A Helical Minibinder for a Helcococcus Metallo-endopeptidase

The starting design was a 64-residue minibinder that laid two helices across the strands and adjoining loops of its target, an ImmA/IrrE family metallo-endopeptidase from Helcococcus. None of the binders was made or assayed; all structures and effects on binding are predictions.

Target sequence, possibly a single domain of the protein: MKWIDEILVGLVESVSNNVYEILNELNIYYFAVDPDNSVLKGNLAVYNRIGGFECIYYSNDIVNKEYVLAHEIGHAVLHTEESEIFYNPLLNKSKMEREADYFATKLLYNDYKIEDGIETTQQLANKLGIKEDFIKFIIEK

Starting binder: MEEIIKKIERLEKFIAAIEKFIIKSEKRAEAGEDVEEQIEYLKELLAENGVILDSLRKKLDELQ

Here is the predicted structure of the unmutated complex.
Amino acid sequence: MKWIDEILVGLVESVSNNVYEILNELNIYYFAVDPDNSVLKGNLAVYNRIGGFECIYYSNDIVNKEYVLAHEIGHAVLHTEESEIFYNPLLNKSKMEREADYFATKLLYNDYKIEDGIETTQQLANKLGIKEDFIKFIIEK
Amino acid sequence: MEEIIKKIERLEKFIAAIEKFIIKSEKRAEAGEDVEEQIEYLKELLAENGVILDSLRKKLDELQ
């Protein structure tokens, strides 16, 4: 995904690879809510761009908060025509969800040094708290 | 009981944040920006969560 790599390089160079610094620089608000909050509509998170205000609402019981926020930042910078995008990691991925997962994985883990004792893609995925399918984004290429 | 208190505290923080966001949106509307849909969305979200907060506060009062 060369076009996403170019956006990632520009973002990291101008801001950082820290999701909280990026959210602050882009004026993206983020709110933790209970999992049953209706704003989530049963999903893990939602990215909302209504009237030029950008908001992330996310379930307060998530395990990898920084990944979820990075995924939503992906929607903010990659999917500018959409006003509301729900995130549910248990569902089959649309193109936009795959792009946001690529963005998040590369943002957070592109420079990750694989530790001694990690020998399989599943072990690495468990260590990073992401799906095994996404490990290819940081190993291949 | 402690779980209800924590839930009330989290919801109060969320509602306060949405209230601030409504104020921001209203200032942008006064400046001529087309943000009325966002204001309506935020007000609906605030109202819905306000009903839930009232319900939790009543439940807490019943336990005391």

On the binder's first helix, F14, A17 and F21 covered a largely aromatic patch that included target Y29, F31, F53 and Y57, while K7 and R10 formed salt bridges with target D36 and D34, respectively. On the second helix, E37, Q38 and Y41 gathered around target I50, L45 rested on target V39, and E48 and N49 hydrogen-bonded to target S38 and N37. All mutations were in the binder, and each round began from the best design so far, the incumbent.

Round 1 combined R10K and E48D, which were predicted to be harmless but offered no gain, so the starting design stayed. The binder adopted a different pose, with K10 against target Y29 in place of the salt bridge to target D34. The shorter D48 kept the hydrogen bond to target S38 and added contacts with target V39 and K41, so gains may have offset losses.

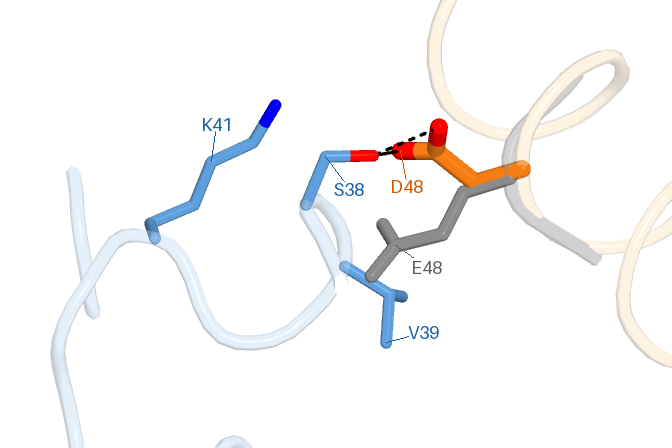
E48D beside target S38, V39 and K41, with the old binder laid onto the new pose, the old side chain gray, the new orange and target residues blue. Here and below, any dashes link polar atoms that lie close in one sampled model; the text goes by what most predictions agree on, which may be fewer bonds.

In round 2, F14L with E48R scored below the incumbent. F14 had lain against target F31, V33 and Y57, and E48 had bonded to target S38. The variant could not be placed reliably, leaving it unclear whether the lost ring or the reversed charge mattered more.

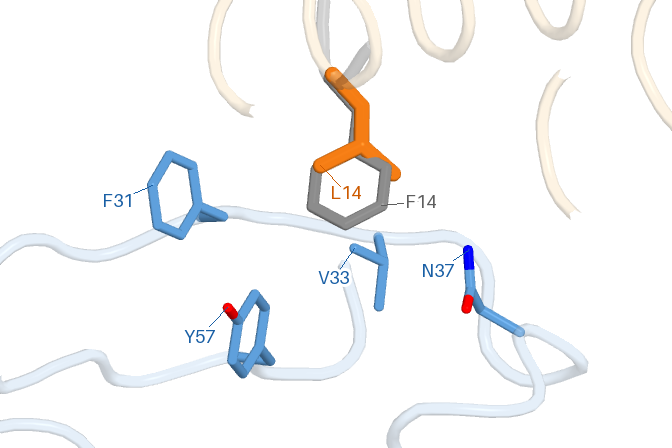
F14L overlaid on the earlier pose, with target F31, V33, N37 and Y57.

Round 3 introduced Y41F and L42Q, and computed binding went down. Y41 had touched target I50, whereas L42 had no consistent partner. The pair removed a hydroxyl and made a hydrophobic position polar, but no dependable pose emerged to distinguish these effects.

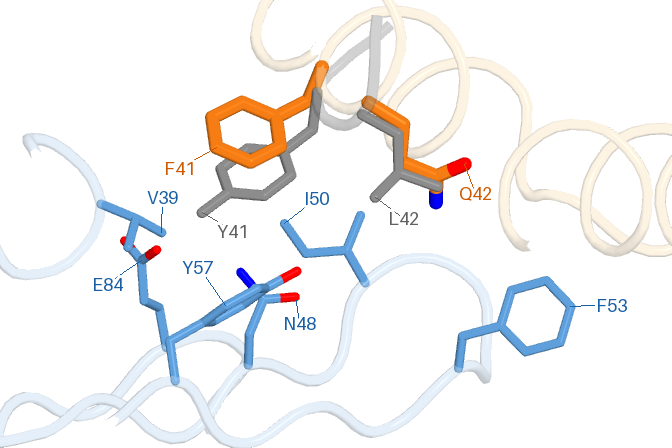
Y41F and L42Q on the earlier pose, near target I50, F53 and Y57.

Q38T, in round 4, scored about level with the incumbent and was not kept. Glutamine had rested against target I50, G51 and F53; threonine hydrogen-bonded to the backbone of the first two and still touched the third. Elsewhere, K7 and L45 lost their packing against target D34 and V39, perhaps cancelling any benefit.

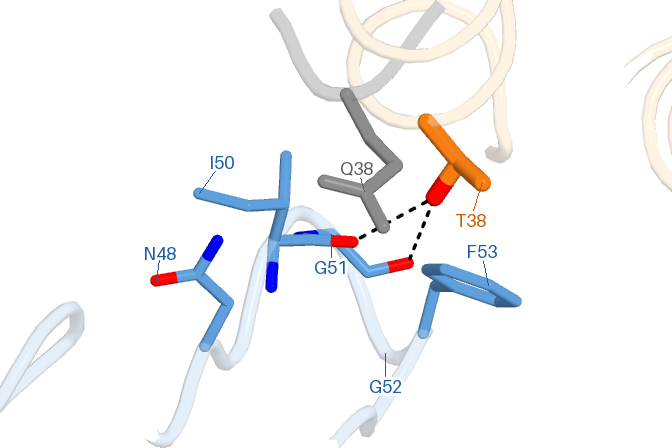
Q38T with target N48, I50, G51, G52 and F53.

Round 5 made the mutation L45V, which was predicted to be helpful and became part of the incumbent. Valine touched target V39 just as leucine had, but its neighbours on the second helix gained contacts: Y41 now met target Y57 and hydrogen-bonded to it, and L42 reached target F53. The shorter side chain probably let the helix settle closer to the strands.

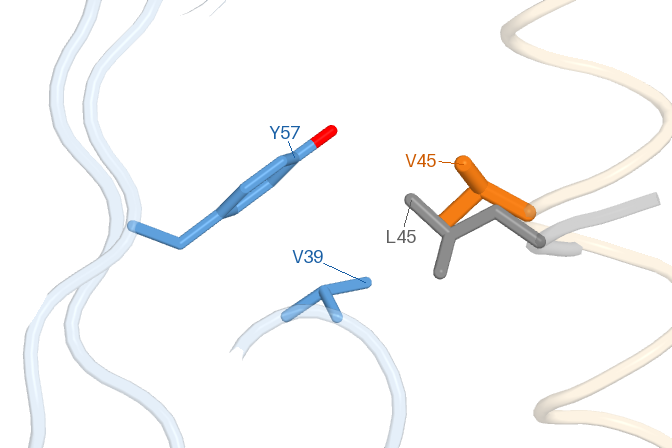
L45V beside target V39 and Y57.

In round 6, L42W and V45E were predicted to be very harmful. L42 and V45 had made hydrophobic contacts with target F53 and V39, and the variant had no reliable placement. A bulky ring might crowd the first site and a carboxylate would suit the second poorly, although neither was tried alone.

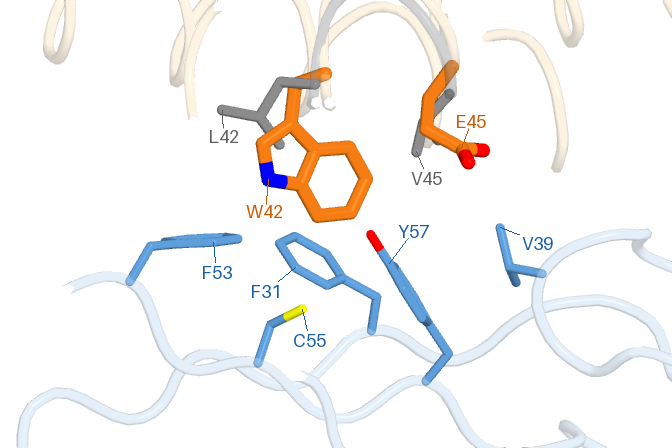
L42W and V45E on the earlier pose, near target V39, F53 and Y57.

Round 7 paired F21M with Y41V and scored far below the incumbent. F21 had covered target Y29 and F53, while Y41 had met target I50, F53 and Y57. No trustworthy pose was found, plausibly because methionine and valine could not replace two broad aromatic surfaces.

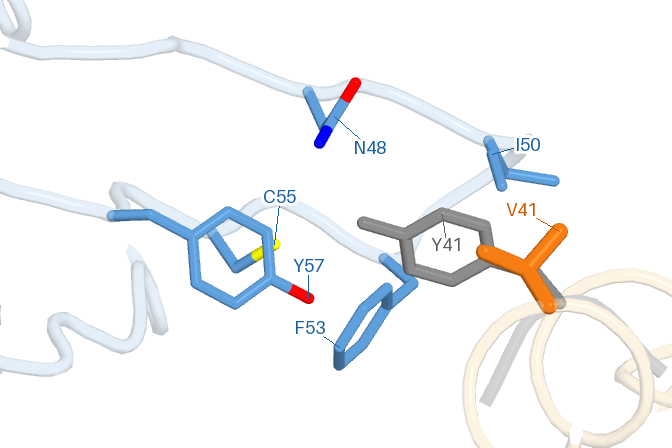
Y41V among target N48, I50, F53, C55 and Y57.

With R10K and L42F, the round 8 variant was predicted to bind more weakly. It sat differently: position 10 traded its salt bridge with target D34 for contacts with target N27 and Y29, and position 42 moved from target F53 to target I50. Both lysine variants had changed pose, suggesting that arginine helped to position the first helix.

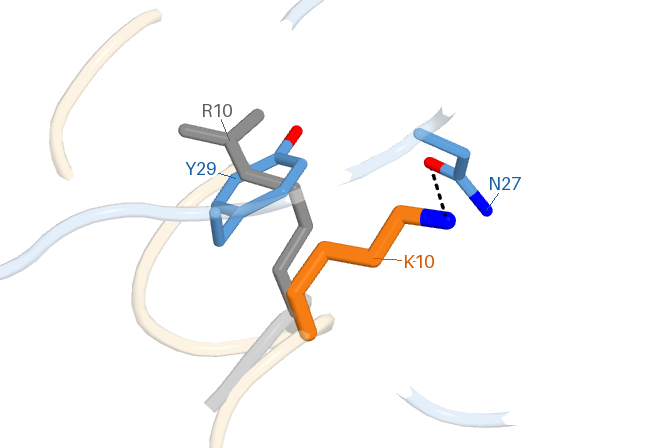
R10K with target N27 and Y29, the old binder overlaid on the new pose.

Round 9 tried L11T, which was expected to hurt. L11, on the first helix, had only grazed target N37, and threonine made no lasting contact. A salt bridge between K7 and target D34 also disappeared. The effect may have been indirect, since threonine is less hydrophobic than leucine and less suited to a helix.

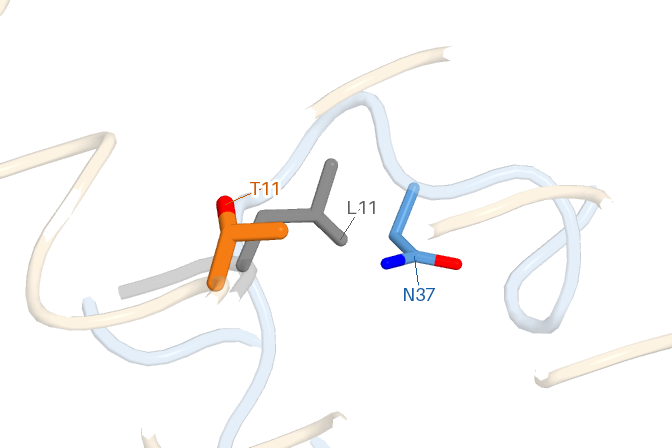
L11T beside target N37.

Y41W followed in round 10, and computed binding went down sharply. Tyrosine had fitted among target I50, F53 and Y57, hydrogen-bonding to the last. Tryptophan yielded no credible pose, which suggested that the site needed tyrosine's size or hydroxyl as well as an aromatic ring.

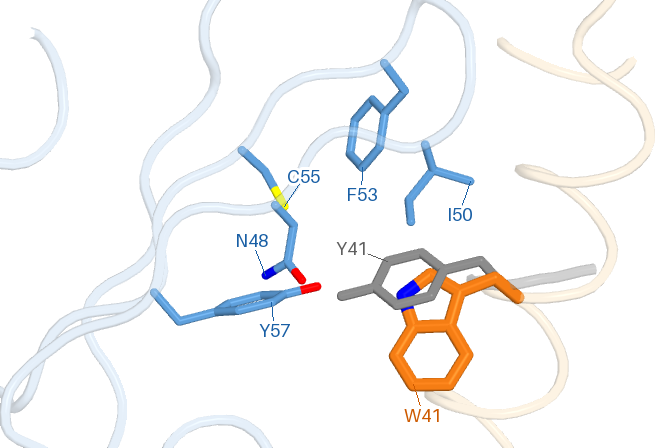
Y41W on the earlier pose, among target I50, F53 and Y57.

In round 11, F21W scored below the incumbent. The binder shifted, and where phenylalanine had lain against target Y29 and F53, tryptophan merely brushed target I50. The larger ring apparently could not occupy the same site.

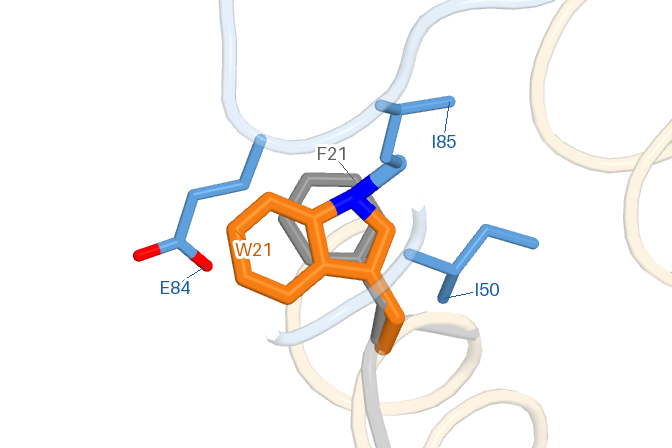
F21W with target I50, E84 and I85, the old binder overlaid on the new pose.

Round 12 brought F21E and E48Q, and the variant was predicted to bind far more weakly. It could not be positioned with any certainty. Putting a charge where F21 had met target Y29 and F53 seemed the likelier cause, since glutamine could in principle preserve the hydrogen bond to target S38, but the two were not separated.

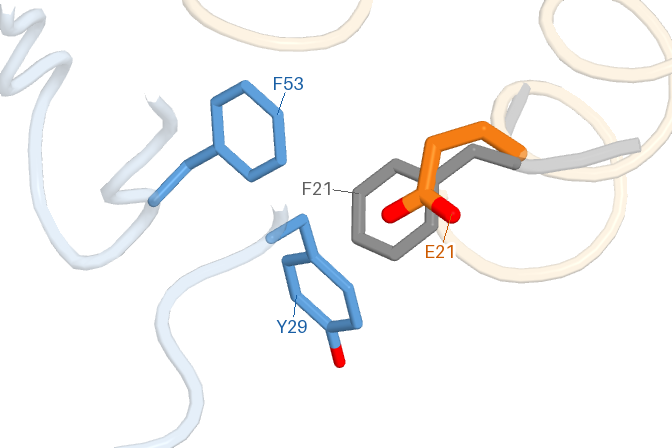
F21E on the earlier pose, beside target Y29 and F53.

F21Y and Q38R, in round 13, were predicted to be harmful. Both original residues had touched target F53. In the variant's different pose, Y21 lay against target I50, E84 and F86, and R38 also met target F86. The added hydroxyl or charge may have disfavoured the original aromatic patch.

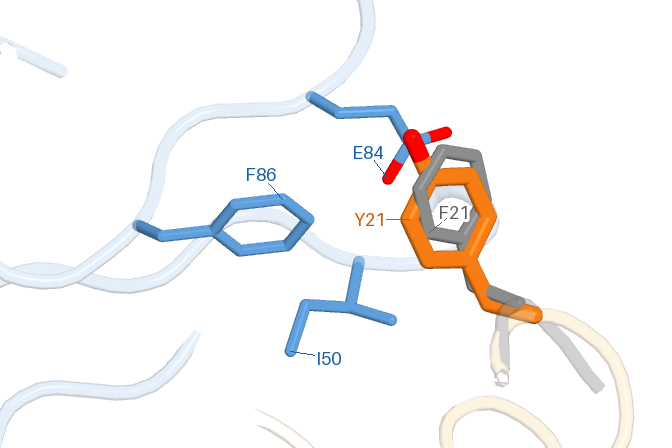
F21Y with target I50, E84 and F86, the old binder overlaid on the new pose.

Round 14 combined Q38R with Y41F and scored far below the incumbent. No convincing pose remained. Phenylalanine lacked the hydroxyl available for bonding to target Y57, and arginine put a long, charged side chain where Q38 had touched target F53; either could have contributed.

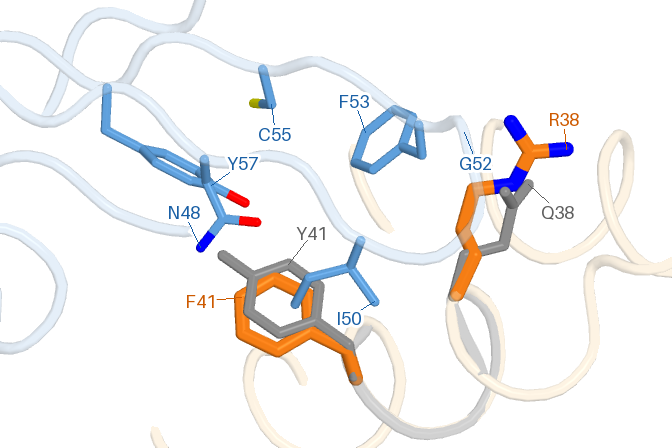
Y41F and Q38R near target N48, I50, F53 and Y57.

Round 15 combined F14S with Q38L, and the variant was predicted to bind far more tightly. It became the incumbent, retaining V45. Where F14 had leaned on target F31, V33 and Y57, the small serine hydrogen-bonded to target N60 and the backbone of target A32. L38 kept the contact with target F53 and added target Y29, rings well suited to a nonpolar partner.

The binder also shifted, losing the salt bridges from K7 and R10 to target D34 and D36, while R10 reached target N60, R28 bonded to target Y29 and V35 met target F53. A smaller residue at 14 and a more hydrophobic one at 38 may together have allowed a closer fit, but neither could be credited alone.

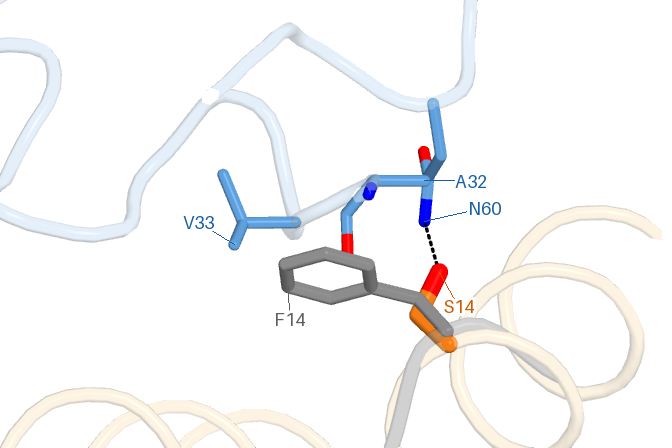
F14S with target A32, V33 and N60, the old binder overlaid on the new pose.

In round 16, R10L and L42Q were expected to hurt greatly. R10 had bonded to the backbone of target N60 and touched target D61, while L42 had rested on target F31 and Y57. The binder took another pose, with L10 against target Y29 and F53 and Q42 lacking a regular partner. Reversing the polarity of both positions probably mismatched them with their former sites.

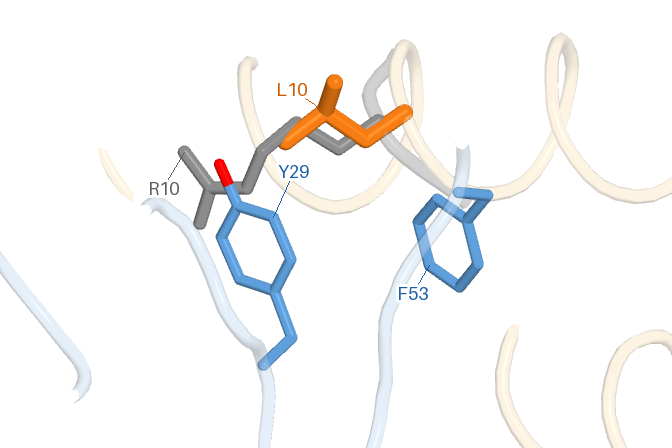
R10L with target Y29 and F53, the old binder overlaid on the new pose.

Round 17 introduced L38Q and E48D, and computed binding went down steeply. The restored glutamine touched target I50 and F53 but no longer target Y29. Aspartate kept one hydrogen bond to target S38, losing glutamate's bond to that residue's backbone and its packing against target N37 and S38. E48D had been tolerated alongside R10K in round 1, but in another pose, so either mutation could have been responsible here.

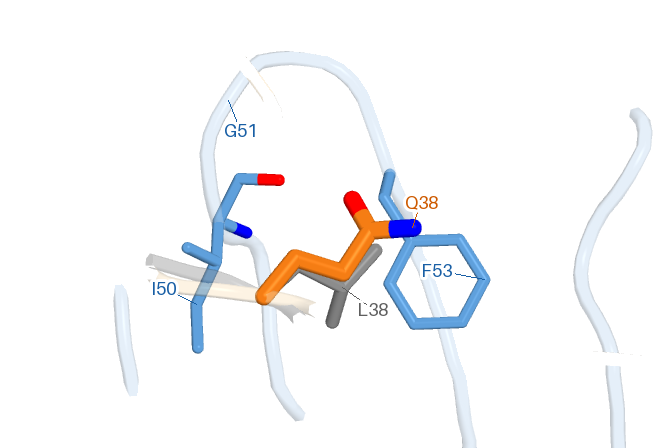
L38Q with target I50, G51 and F53, the old binder overlaid on the new pose.

L11Q, in round 18, was predicted to be very harmful. Leucine had lain against target D34, and glutamine preserved that contact while adding a hydrogen bond to it. The contacts did not explain this result.

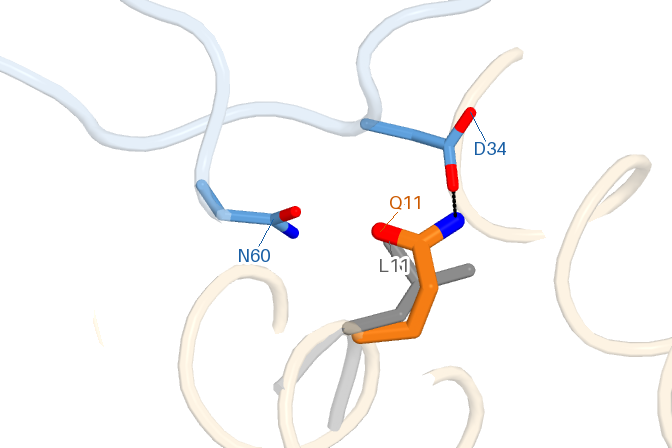
L11Q beside target D34 and N60.

Round 19 tried I52R, which scored far below the incumbent. I52, on the second helix, had rested against target D34 and D36. Although arginine might seem a natural partner for these acids, it produced no reliable pose, suggesting that a compact fit mattered more here than opposite charge.

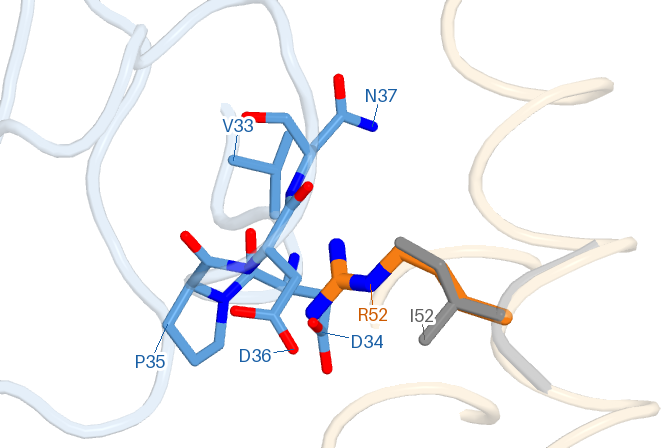
I52R on the earlier pose, near target D34, P35 and D36.

The best design overall came from round 15. It carried F14S, Q38L and L45V, had a confidently modelled interface, and was predicted to bind far more tightly than the starting design.

Final binder: MEEIIKKIERLEKSIAAIEKFIIKSEKRAEAGEDVEELIEYLKEVLAENGVILDSLRKKLDELQ

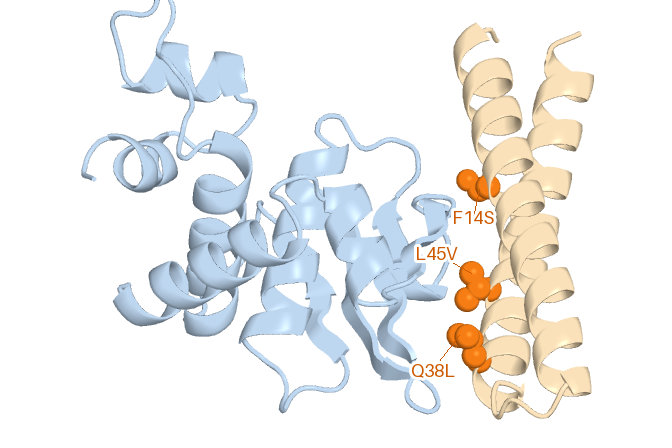
The final complex, with the target pale blue, the binder pale orange and the side chains changed by F14S, Q38L and L45V as orange spheres.

Against this target, the predictions favoured a hydrophobic centre, with binder I18, F21, L38 and L42 covering target Y29, F31, F53 and Y57. Beside it they favoured tyrosine at 41, packed against target V39, I50 and Y57 and hydrogen-bonded to target N48, and a compact valine at 45 against target V39. Polar residues served around this centre: a small serine at 14, in company with L38, for the backbone of target A32, arginine at 10 for target N60, and E48 and N49 for target S38 and N37.

The predictions argued against enlarging F21 or Y41 to tryptophan, and every other variant altering those positions or L42 also scored lower, though always with a second mutation present. Near the target's acidic D34 and D36, they favoured leucine at binder position 11 and isoleucine at 52, and disfavoured a polar residue at 11 or arginine at 52, even where a hydrogen bond or salt bridge looked available.